Side-chain changes in a minibinder against an Activator of Hsp90 ATPase homolog 1-like protein

The target, an Activator of Hsp90 ATPase homolog 1-like protein from Flavobacteriales: MHDNVVIKQRVNAPADKVWNALTDKAQMKNWYFDIDDFSTDLHTEFSFYESGGENKYRHQGQILEVIPQEKLKYSWTYPEFSKEKTIVKWNLQDEGDQTLVILTHKGLEYLEHLGEEFSKDSFDRAWTEIVSIKFKNYIEQ

The starting binder, 64 residues long: NEEEEKELEELEKTEEYKKIAKEVLEESRKNPLRNGLDDPKYIRQFLRIMAKREIERRRAEAQQ

A model of the two together, with the target as the first chain:
Amino acid sequence: MHDNVVIKQRVNAPADKVWNALTDKAQMKNWYFDIDDFSTDLHTEFSFYESGGENKYRHQGQILEVIPQEKLKYSWTYPEFSKEKTIVKWNLQDEGDQTLVILTHKGLEYLEHLGEEFSKDSFDRAWTEIVSIKFKNYIEQ
Amino acid sequence: NEEEEKELEELEKTEEYKKIAKEVLEESRKNPLRNGLDDPKYIRQFLRIMAKREIERRRAEAQQ
Repeated sequence: MHDNVVIKQRVNAPADKVWNALTDKAQMKNWYFDIDDFSTDLHTEFSFYESGGENKYRHQGQILEVIPQEKLKYSWTYPEFSKEKTIVKWNLQDEGDQTLVILTHKGLEYLEHLGEEFSKDSFDRAWTEIVSIKFKNYIEQ
Repeated sequence: NEEEEKELEELEKTEEYKKIAKEVLEESRKNPLRNGLDDPKYIRQFLRIMAKREIERRRAEAQQ
């Protein structure tokens, strides 16, 4: 049993288009979350609540690494539930007219004690929807 | 593609798919990273991916 979530999804768009969708705050509202304070400036922080819920889960991230068109890495925590940090990493592999998107979410084993909603399987389902459905559909439309 | 679409449409009709899809959807609504799974089109796409994956996992386990 692996504790990391890994989602690999080929998207029918060049890497610069995929990168813009991933990192542009205005585009992000269409496939991800409405994150008013999002920025790719190194070490900046951003926060948001889950969509369609009762604002129960505040997510907080901090930009750790940015390589344009290749990599976005940030920490990801739930400050009202745990001090443990997890890491989200997006890698884009340029394949010409297509881009291979690889999302990795590490450190989830340190959150599992908080309940089933924090399980690896729970996050795997959520990231599958976000990456393989919403992100892909938004970019390819 | 048309062949994949036909296979998915037939899978969606099975009782195995319907049972597993209901379980998958119920579990997905508990996650803190919930992203507003309200659009029926996205729900159907999500279920096709996740329910098929779960069916294949259960069938592989049953072959031991």

The site has an aromatic patch, including target Phe33, Tyr57, Trp76, Tyr78, Phe118, Phe123 and Trp127, and a helical surface running from Ser122 to Asn137. A binder loop, Asn31 to Leu37, places Pro32 and Leu33 against the aromatic patch and Arg34 beside target Glu50. The binder's third helix, from Tyr42 to Arg53, lies along the helical surface.

All structures here are predicted, and every judgment of binding is computed from them, not measured. Each design is compared with its parent, the best design up to that point.

1. Under E27K, predicted binding to the target is far better. In the binder's second helix, Glu27 only grazes target Arg125, whereas Lys27 lies against it. Two neighboring positive charges do not explain a gain. However, binder Arg34 now forms salt bridges with target Glu50 and Glu54, so the benefit may be indirect, through a better seated loop. E27K is carried forward.

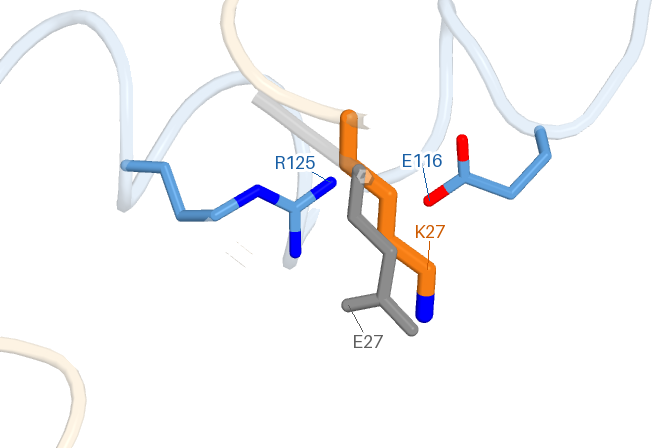
E27K near target Glu116 and Arg125, with the old side chain gray, the new one orange and target residues blue. Dashes in these pictures mark polar contacts in a single prediction; the description keeps to bonds found in a majority of the models.

2. The L37N variant probably binds the target worse. Leu37, in the binder loop, rests against target Glu129, while Asn37 gives up that contact and hardly reaches target Lys134. Binder Tyr42 also changes partners. The likely lesson is that the carbon stem of a charged residue offers a surface that leucine covers better than a polar amide does. Leu37 stays.

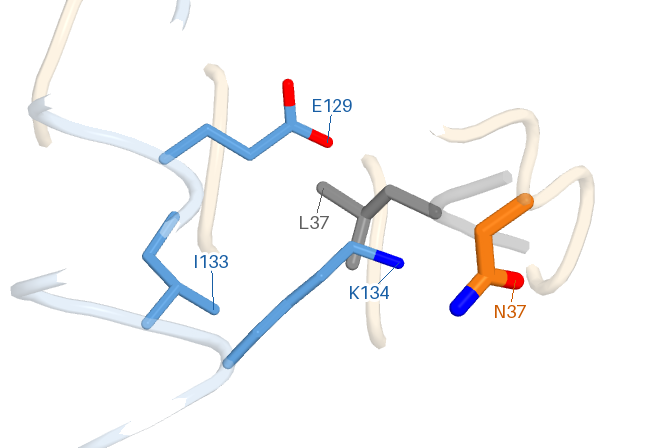
L37N with target Glu129, Ile133 and Lys134.

3. Against the target, the variant with N35M and M50V is predicted to perform better than the parent. In the binder loop, Asn35 hydrogen-bonds to target Lys134 and the backbone of target Tyr32. Met35 trades these bonds for close contact with target Tyr32, Phe33, Glu129, Ile130 and Lys134, a partly greasy surface that plausibly suits a flexible nonpolar chain. In the third helix, Val50 touches target Arg125 and Thr128 just as Met50 does. Neither change is tested alone, so the credit belongs to the pair, and both are carried forward.

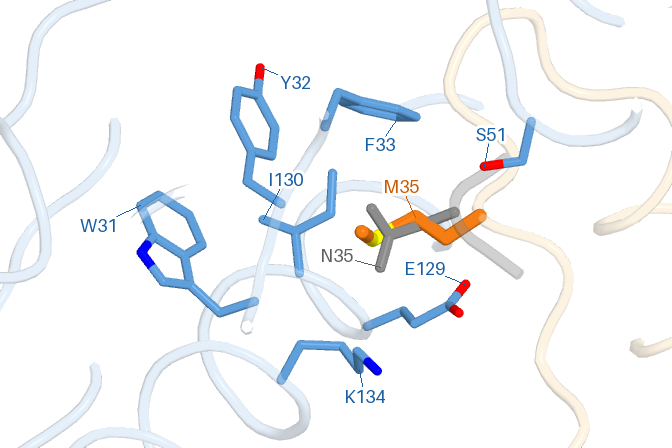
N35M among target Tyr32, Phe33, Glu129, Ile130 and Lys134.

4. Following P32D, the target is expected to be bound far worse than by the parent. Binder Pro32 nestles among target Tyr57, Tyr78, Glu117, Phe118 and Phe123, and its backbone hydrogen-bonds to target His59. Asp32 instead forms a salt bridge with target Lys56, and the binder moves. A carboxylate is costly to bury among aromatic rings, and the new ion pair apparently cannot replace the lost fit. Pro32 stays.

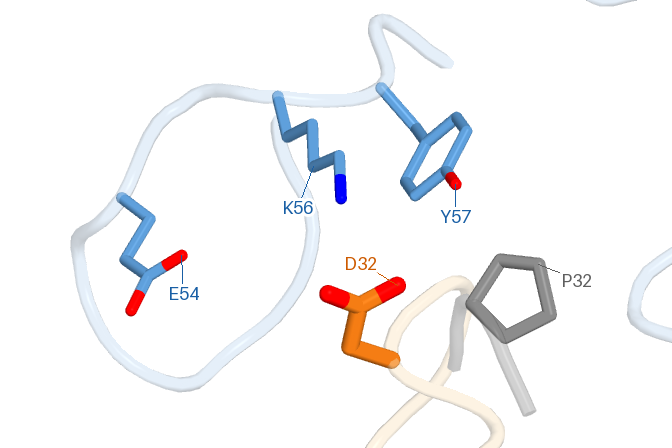
P32D with target Glu54, Lys56 and Tyr57, the old binder overlaid on the new pose.

5. Under N31V and P32E, modelled binding is far worse. Binder Val31 touches target Glu116 and Glu117 but lacks the hydrogen bonds of Asn31 to Glu117 and Ser122. Binder Glu32 pairs with target Lys56 and bonds to Tyr57, yet loses most of proline's aromatic neighbors and approaches the like charge of Glu117. The binder shifts again, which fits a poor tolerance for acid at position 32, although the two changes cannot be separated. Neither is kept.

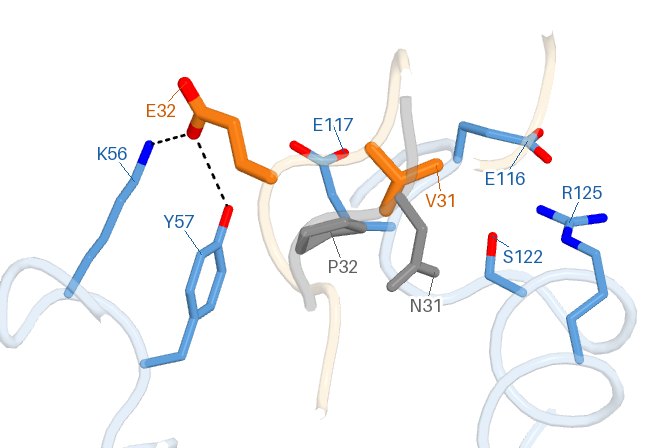
N31V and P32E with target Lys56, Tyr57, Glu116, Glu117 and Ser122, the old binder overlaid on the new pose.

6. The F46N variant is predicted to bind the target far worse. In the binder's third helix, Phe46 spans target Arg125, Glu129 and Ile133. With Asn46 the binder cannot be placed reliably, so there are no new contacts to interpret. A small polar residue presumably fails to supply the broad nonpolar face that seats one helix against the other. Phe46 stays.

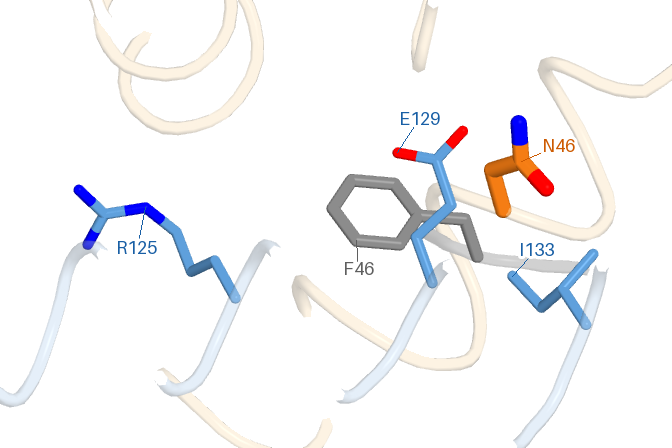
F46N with target Arg125, Glu129 and Ile133.

7. Against the target, the K30N variant is computed to perform worse than the parent. At the end of the binder's second helix, either residue only brushes target Tyr57 and Glu117, so the local contacts do not explain the result. Binder Arg34 does lose its salt bridge to target Glu50, which may reflect a disturbed loop. Lys30 stays.

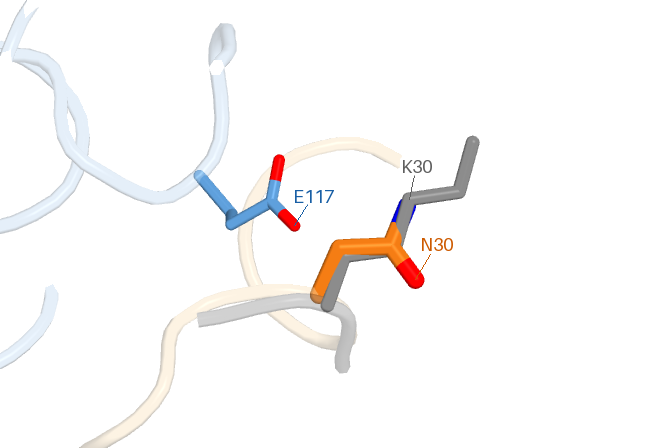
K30N with target Glu117.

8. Following N31A, the target is expected to be bound better than by the parent. Binder Asn31 hydrogen-bonds to target Ser122 and the backbone of Glu117, while Ala31 scarcely meets Ser122. Elsewhere, binder Leu33 gains contact with target Ala126, binder Gln45 with target Ile133, and binder Arg53 bonds to target Thr128, though some other loop contacts lapse. Hydrogen bonds must repay the cost of shedding water, and a small side chain may avoid that cost while letting its neighbors settle. N31A is carried forward.

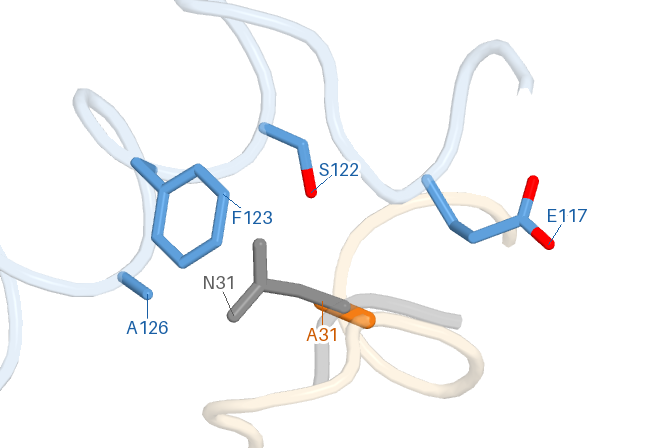
N31A with target Glu117, Ser122, Phe123 and Ala126.

9. Under A31N and L33Y, predicted binding is far worse. Binder Leu33 sits in a hydrophobic pocket of target Phe33, Phe48, Trp76, Phe123, Ala126, Trp127 and Ile130. Tyrosine there bonds to Trp76 and meets target His59, but loses Phe33, Phe48, Trp127 and Ile130. Binder Asn31 regains its bond to the backbone of target Ser122. Undoing design 8 should cost something by itself, and the larger drop suggests that a polar-tipped ring also fits the pocket poorly. Neither change is kept.

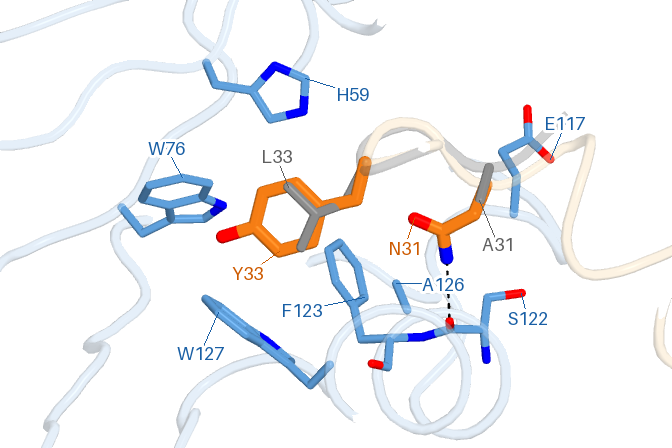
A31N and L33Y with target His59, Trp76, Ser122, Phe123, Ala126 and Trp127.

10. The variant with K27T and F46M is predicted to bind the target far worse. Binder Thr27 hydrogen-bonds to target Arg125 instead of lying along it. Binder Met46 keeps target Glu129 and Ile133 but no longer reaches Arg125. Both changes take cover away from the same arginine, a possible cause of the loss even though binder Val24 now touches it. Their shares are unknown, and both are dropped.

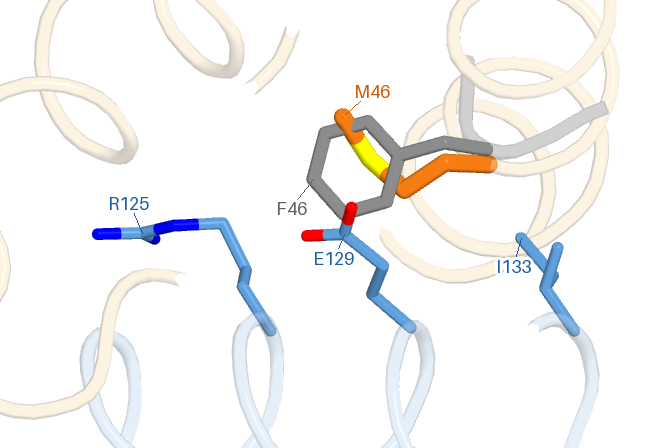
F46M with target Arg125, Glu129 and Ile133.

11. Against the target, the variant with R34F and F46W is modelled as on par with the parent. Binder Arg34 makes salt bridges to target Glu50 and Glu54 and backbone bonds to Ser51; Phe34 leaves these for target Ala126 and Glu129. Binder Trp46 retains the partners of Phe46 and adds a hydrogen bond to the backbone of target Arg125. A larger aromatic seems acceptable at 46, though a gain from one change could mask a loss from the other. The parent stands.

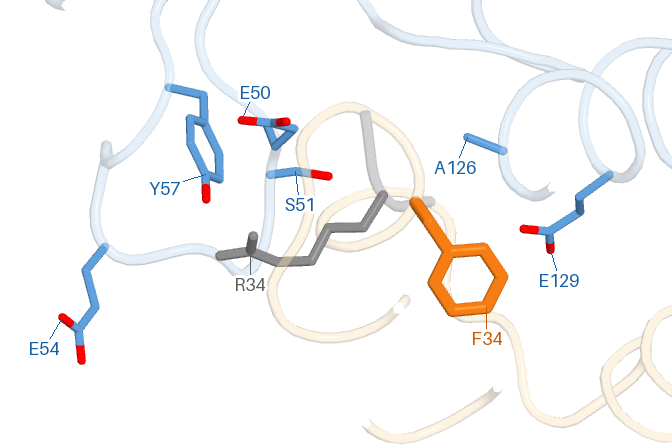
R34F with target Glu50, Ser51, Glu54, Ala126 and Glu129.

12. Following R34F and Y42E, the target is expected to be bound about as well as by the parent. Binder Phe34 again forfeits the arginine's polar bonds, this time only skimming target Phe33, Glu50 and Ser51. In the third helix, Glu42 keeps the tyrosine's contact with target Ile133 and Lys134, loses Asn137, and adds a salt bridge to Lys134. Either that bridge compensates, or the bridges of Arg34 are worth less than they appear. Neither change is kept.

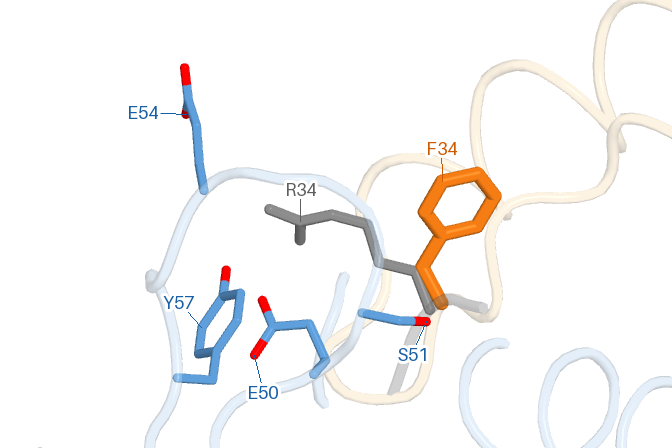
R34F with target Glu50, Ser51, Glu54 and Tyr57.

13. Under K27T and P32Y, computed binding is far worse. Binder Thr27 again bonds to target Arg125. The tyrosine at binder position 32 lies outside proline's niche, with only a glancing contact to target Glu129. The binder is displaced, and its Leu33 loses target Phe33, Phe48 and Trp76. The ring may be too large for the niche, although K27T could contribute to the loss. Both changes are dropped.

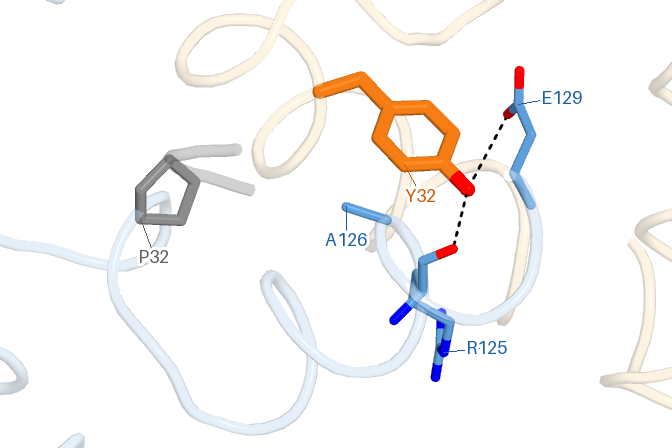
P32Y with target Arg125, Ala126 and Glu129, the old binder overlaid on the new pose.

14. The variant with A31S and Q45R is expected to bind the target worse. Binder Ser31 makes only faint contact with target Tyr57, Ser122 and Ala126. In the third helix, Arg45 stays against target Ile133 but lacks the hydrogen bond from Gln45 to target Asn137. That missing bond, or a hydroxyl with no target partner at 31, could account for the decline. The parent stands.

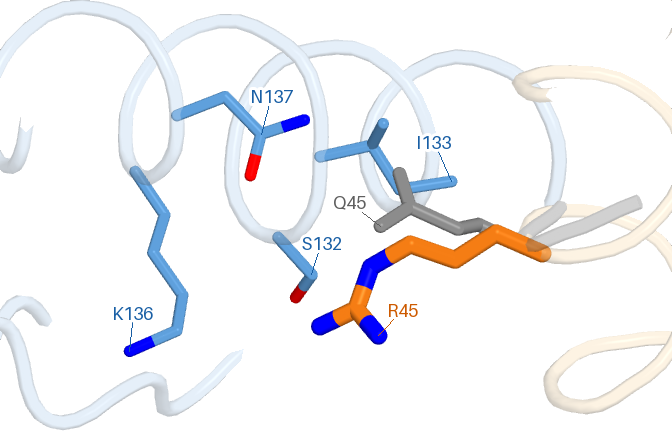
Q45R with target Ser132, Ile133, Lys136 and Asn137.

15. Against the target, the variant with A31Y and R53H is predicted to perform worse than the parent. Binder Tyr31 leans on target Ser122 and Arg125, while binder Lys27 loses its contact with that arginine. In the third helix, Arg53 forms a salt bridge to target Asp124 and bonds to Thr128, whereas His53 makes no lasting contact. Histidine is probably too short and too weakly charged for this role, but bulk at 31 may also hurt. Neither change is kept.

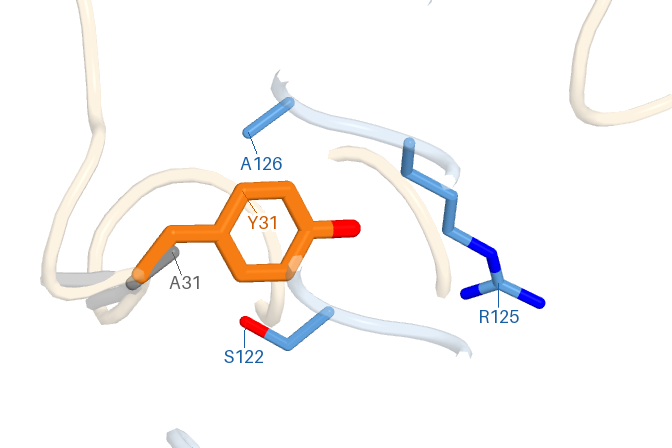
A31Y with target Ser122, Arg125 and Ala126.

16. Following M35F, the target is expected to be bound worse than by the parent. Binder Phe35 keeps target Tyr32 and Phe33 and adds target Trp31 and Lys134, but loses Glu129 and Ile130 on the target helix. Being hydrophobic is apparently not enough here: methionine can bend to meet both loop and helix in a way a rigid ring may not. Met35 stays.

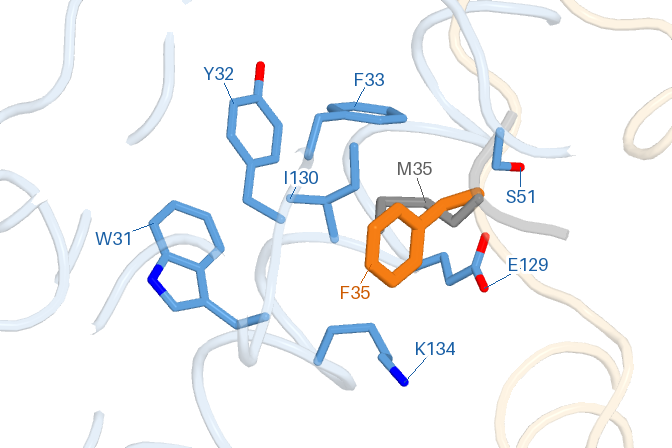
M35F among target Trp31, Tyr32, Phe33, Glu129, Ile130 and Lys134.

17. Under R34W and Q45R, predicted binding is worse. Binder Trp34 rests on target Glu129, giving up the arginine's bonds to target Glu50, Ser51 and Glu54. Binder Arg45 this time bonds to target Asn137 but loses Ile133. In both designs that carry it, Arg45 does only part of glutamine's job, which makes it a suspect, though it is never tested alone. Both changes are dropped.

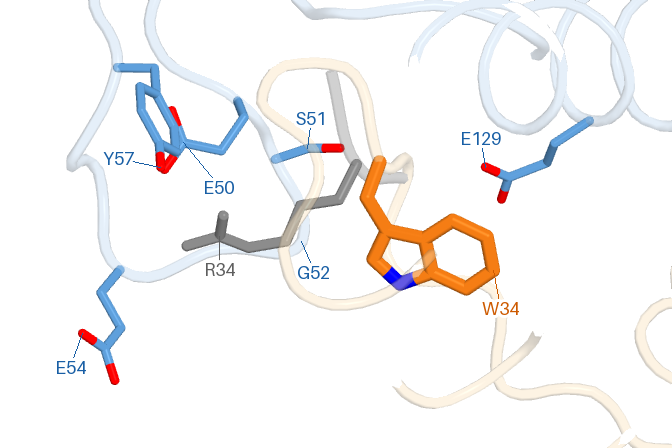
R34W with target Glu50, Ser51, Glu54 and Glu129.

18. The P32I variant is predicted to bind the target far worse. Binder Ile32 still contacts target Tyr57, Tyr78, Glu117 and Phe118, and it touches His59, but the backbone hydrogen bond to His59 is gone. Next door, binder Leu33 loses target Phe48 and Ile130. Since even a nonpolar replacement in the same niche fares badly, proline probably matters for the backbone shape it imposes as well as for its surface. Pro32 stays.

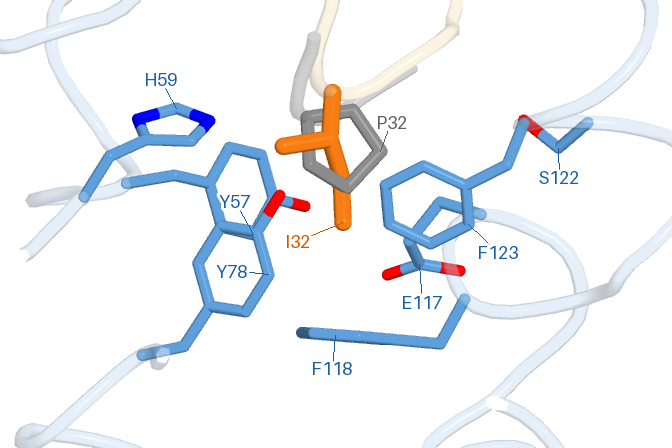
P32I with target Tyr57, His59, Tyr78, Glu117 and Phe118.

The best overall is design 8, which carries E27K, N31A, N35M and M50V. Its interface is modelled with confidence, and it is predicted to bind far better than the start.

Its sequence: NEEEEKELEELEKTEEYKKIAKEVLEKSRKAPLRMGLDDPKYIRQFLRIVAKREIERRRAEAQQ

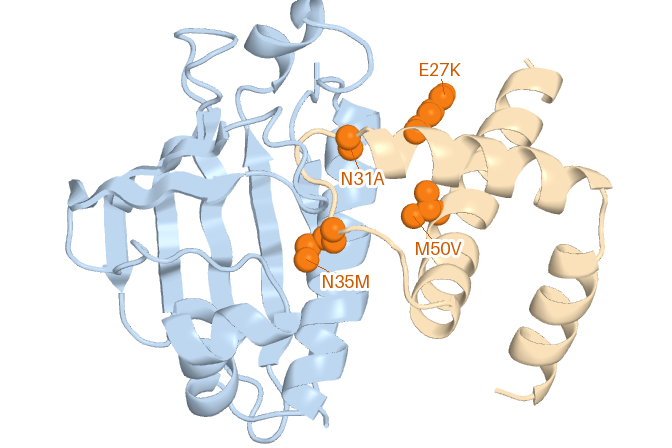
The whole final complex, with the target pale blue, the binder pale orange and the side chains that differ from the start as orange spheres.

For this target, the predictions favor a binder loop that fits the aromatic patch closely: proline at 32 to set the backbone, leucine at 33 to fill the hydrophobic pocket, a small alanine at 31, and a flexible methionine at 35 (introduced together with valine at 50). Leucine is preferred to asparagine at 37. In the second helix they favor lysine at 27 and 30, for reasons the direct contacts leave unclear.

Along the binder's third helix, they favor a large aromatic at 46 across target Arg125, Glu129 and Ile133. Paired changes give weaker support to glutamine at 45 and to arginine at 53, opposite target Asp124, while binder positions 34 and 42 appear more tolerant. The things to avoid are replacing Pro32, putting a small polar residue at 46, and placing a ring at 35 or, probably, at 33. In these models, a new hydrogen bond or salt bridge does not make up for unseating the loop from the aromatic patch.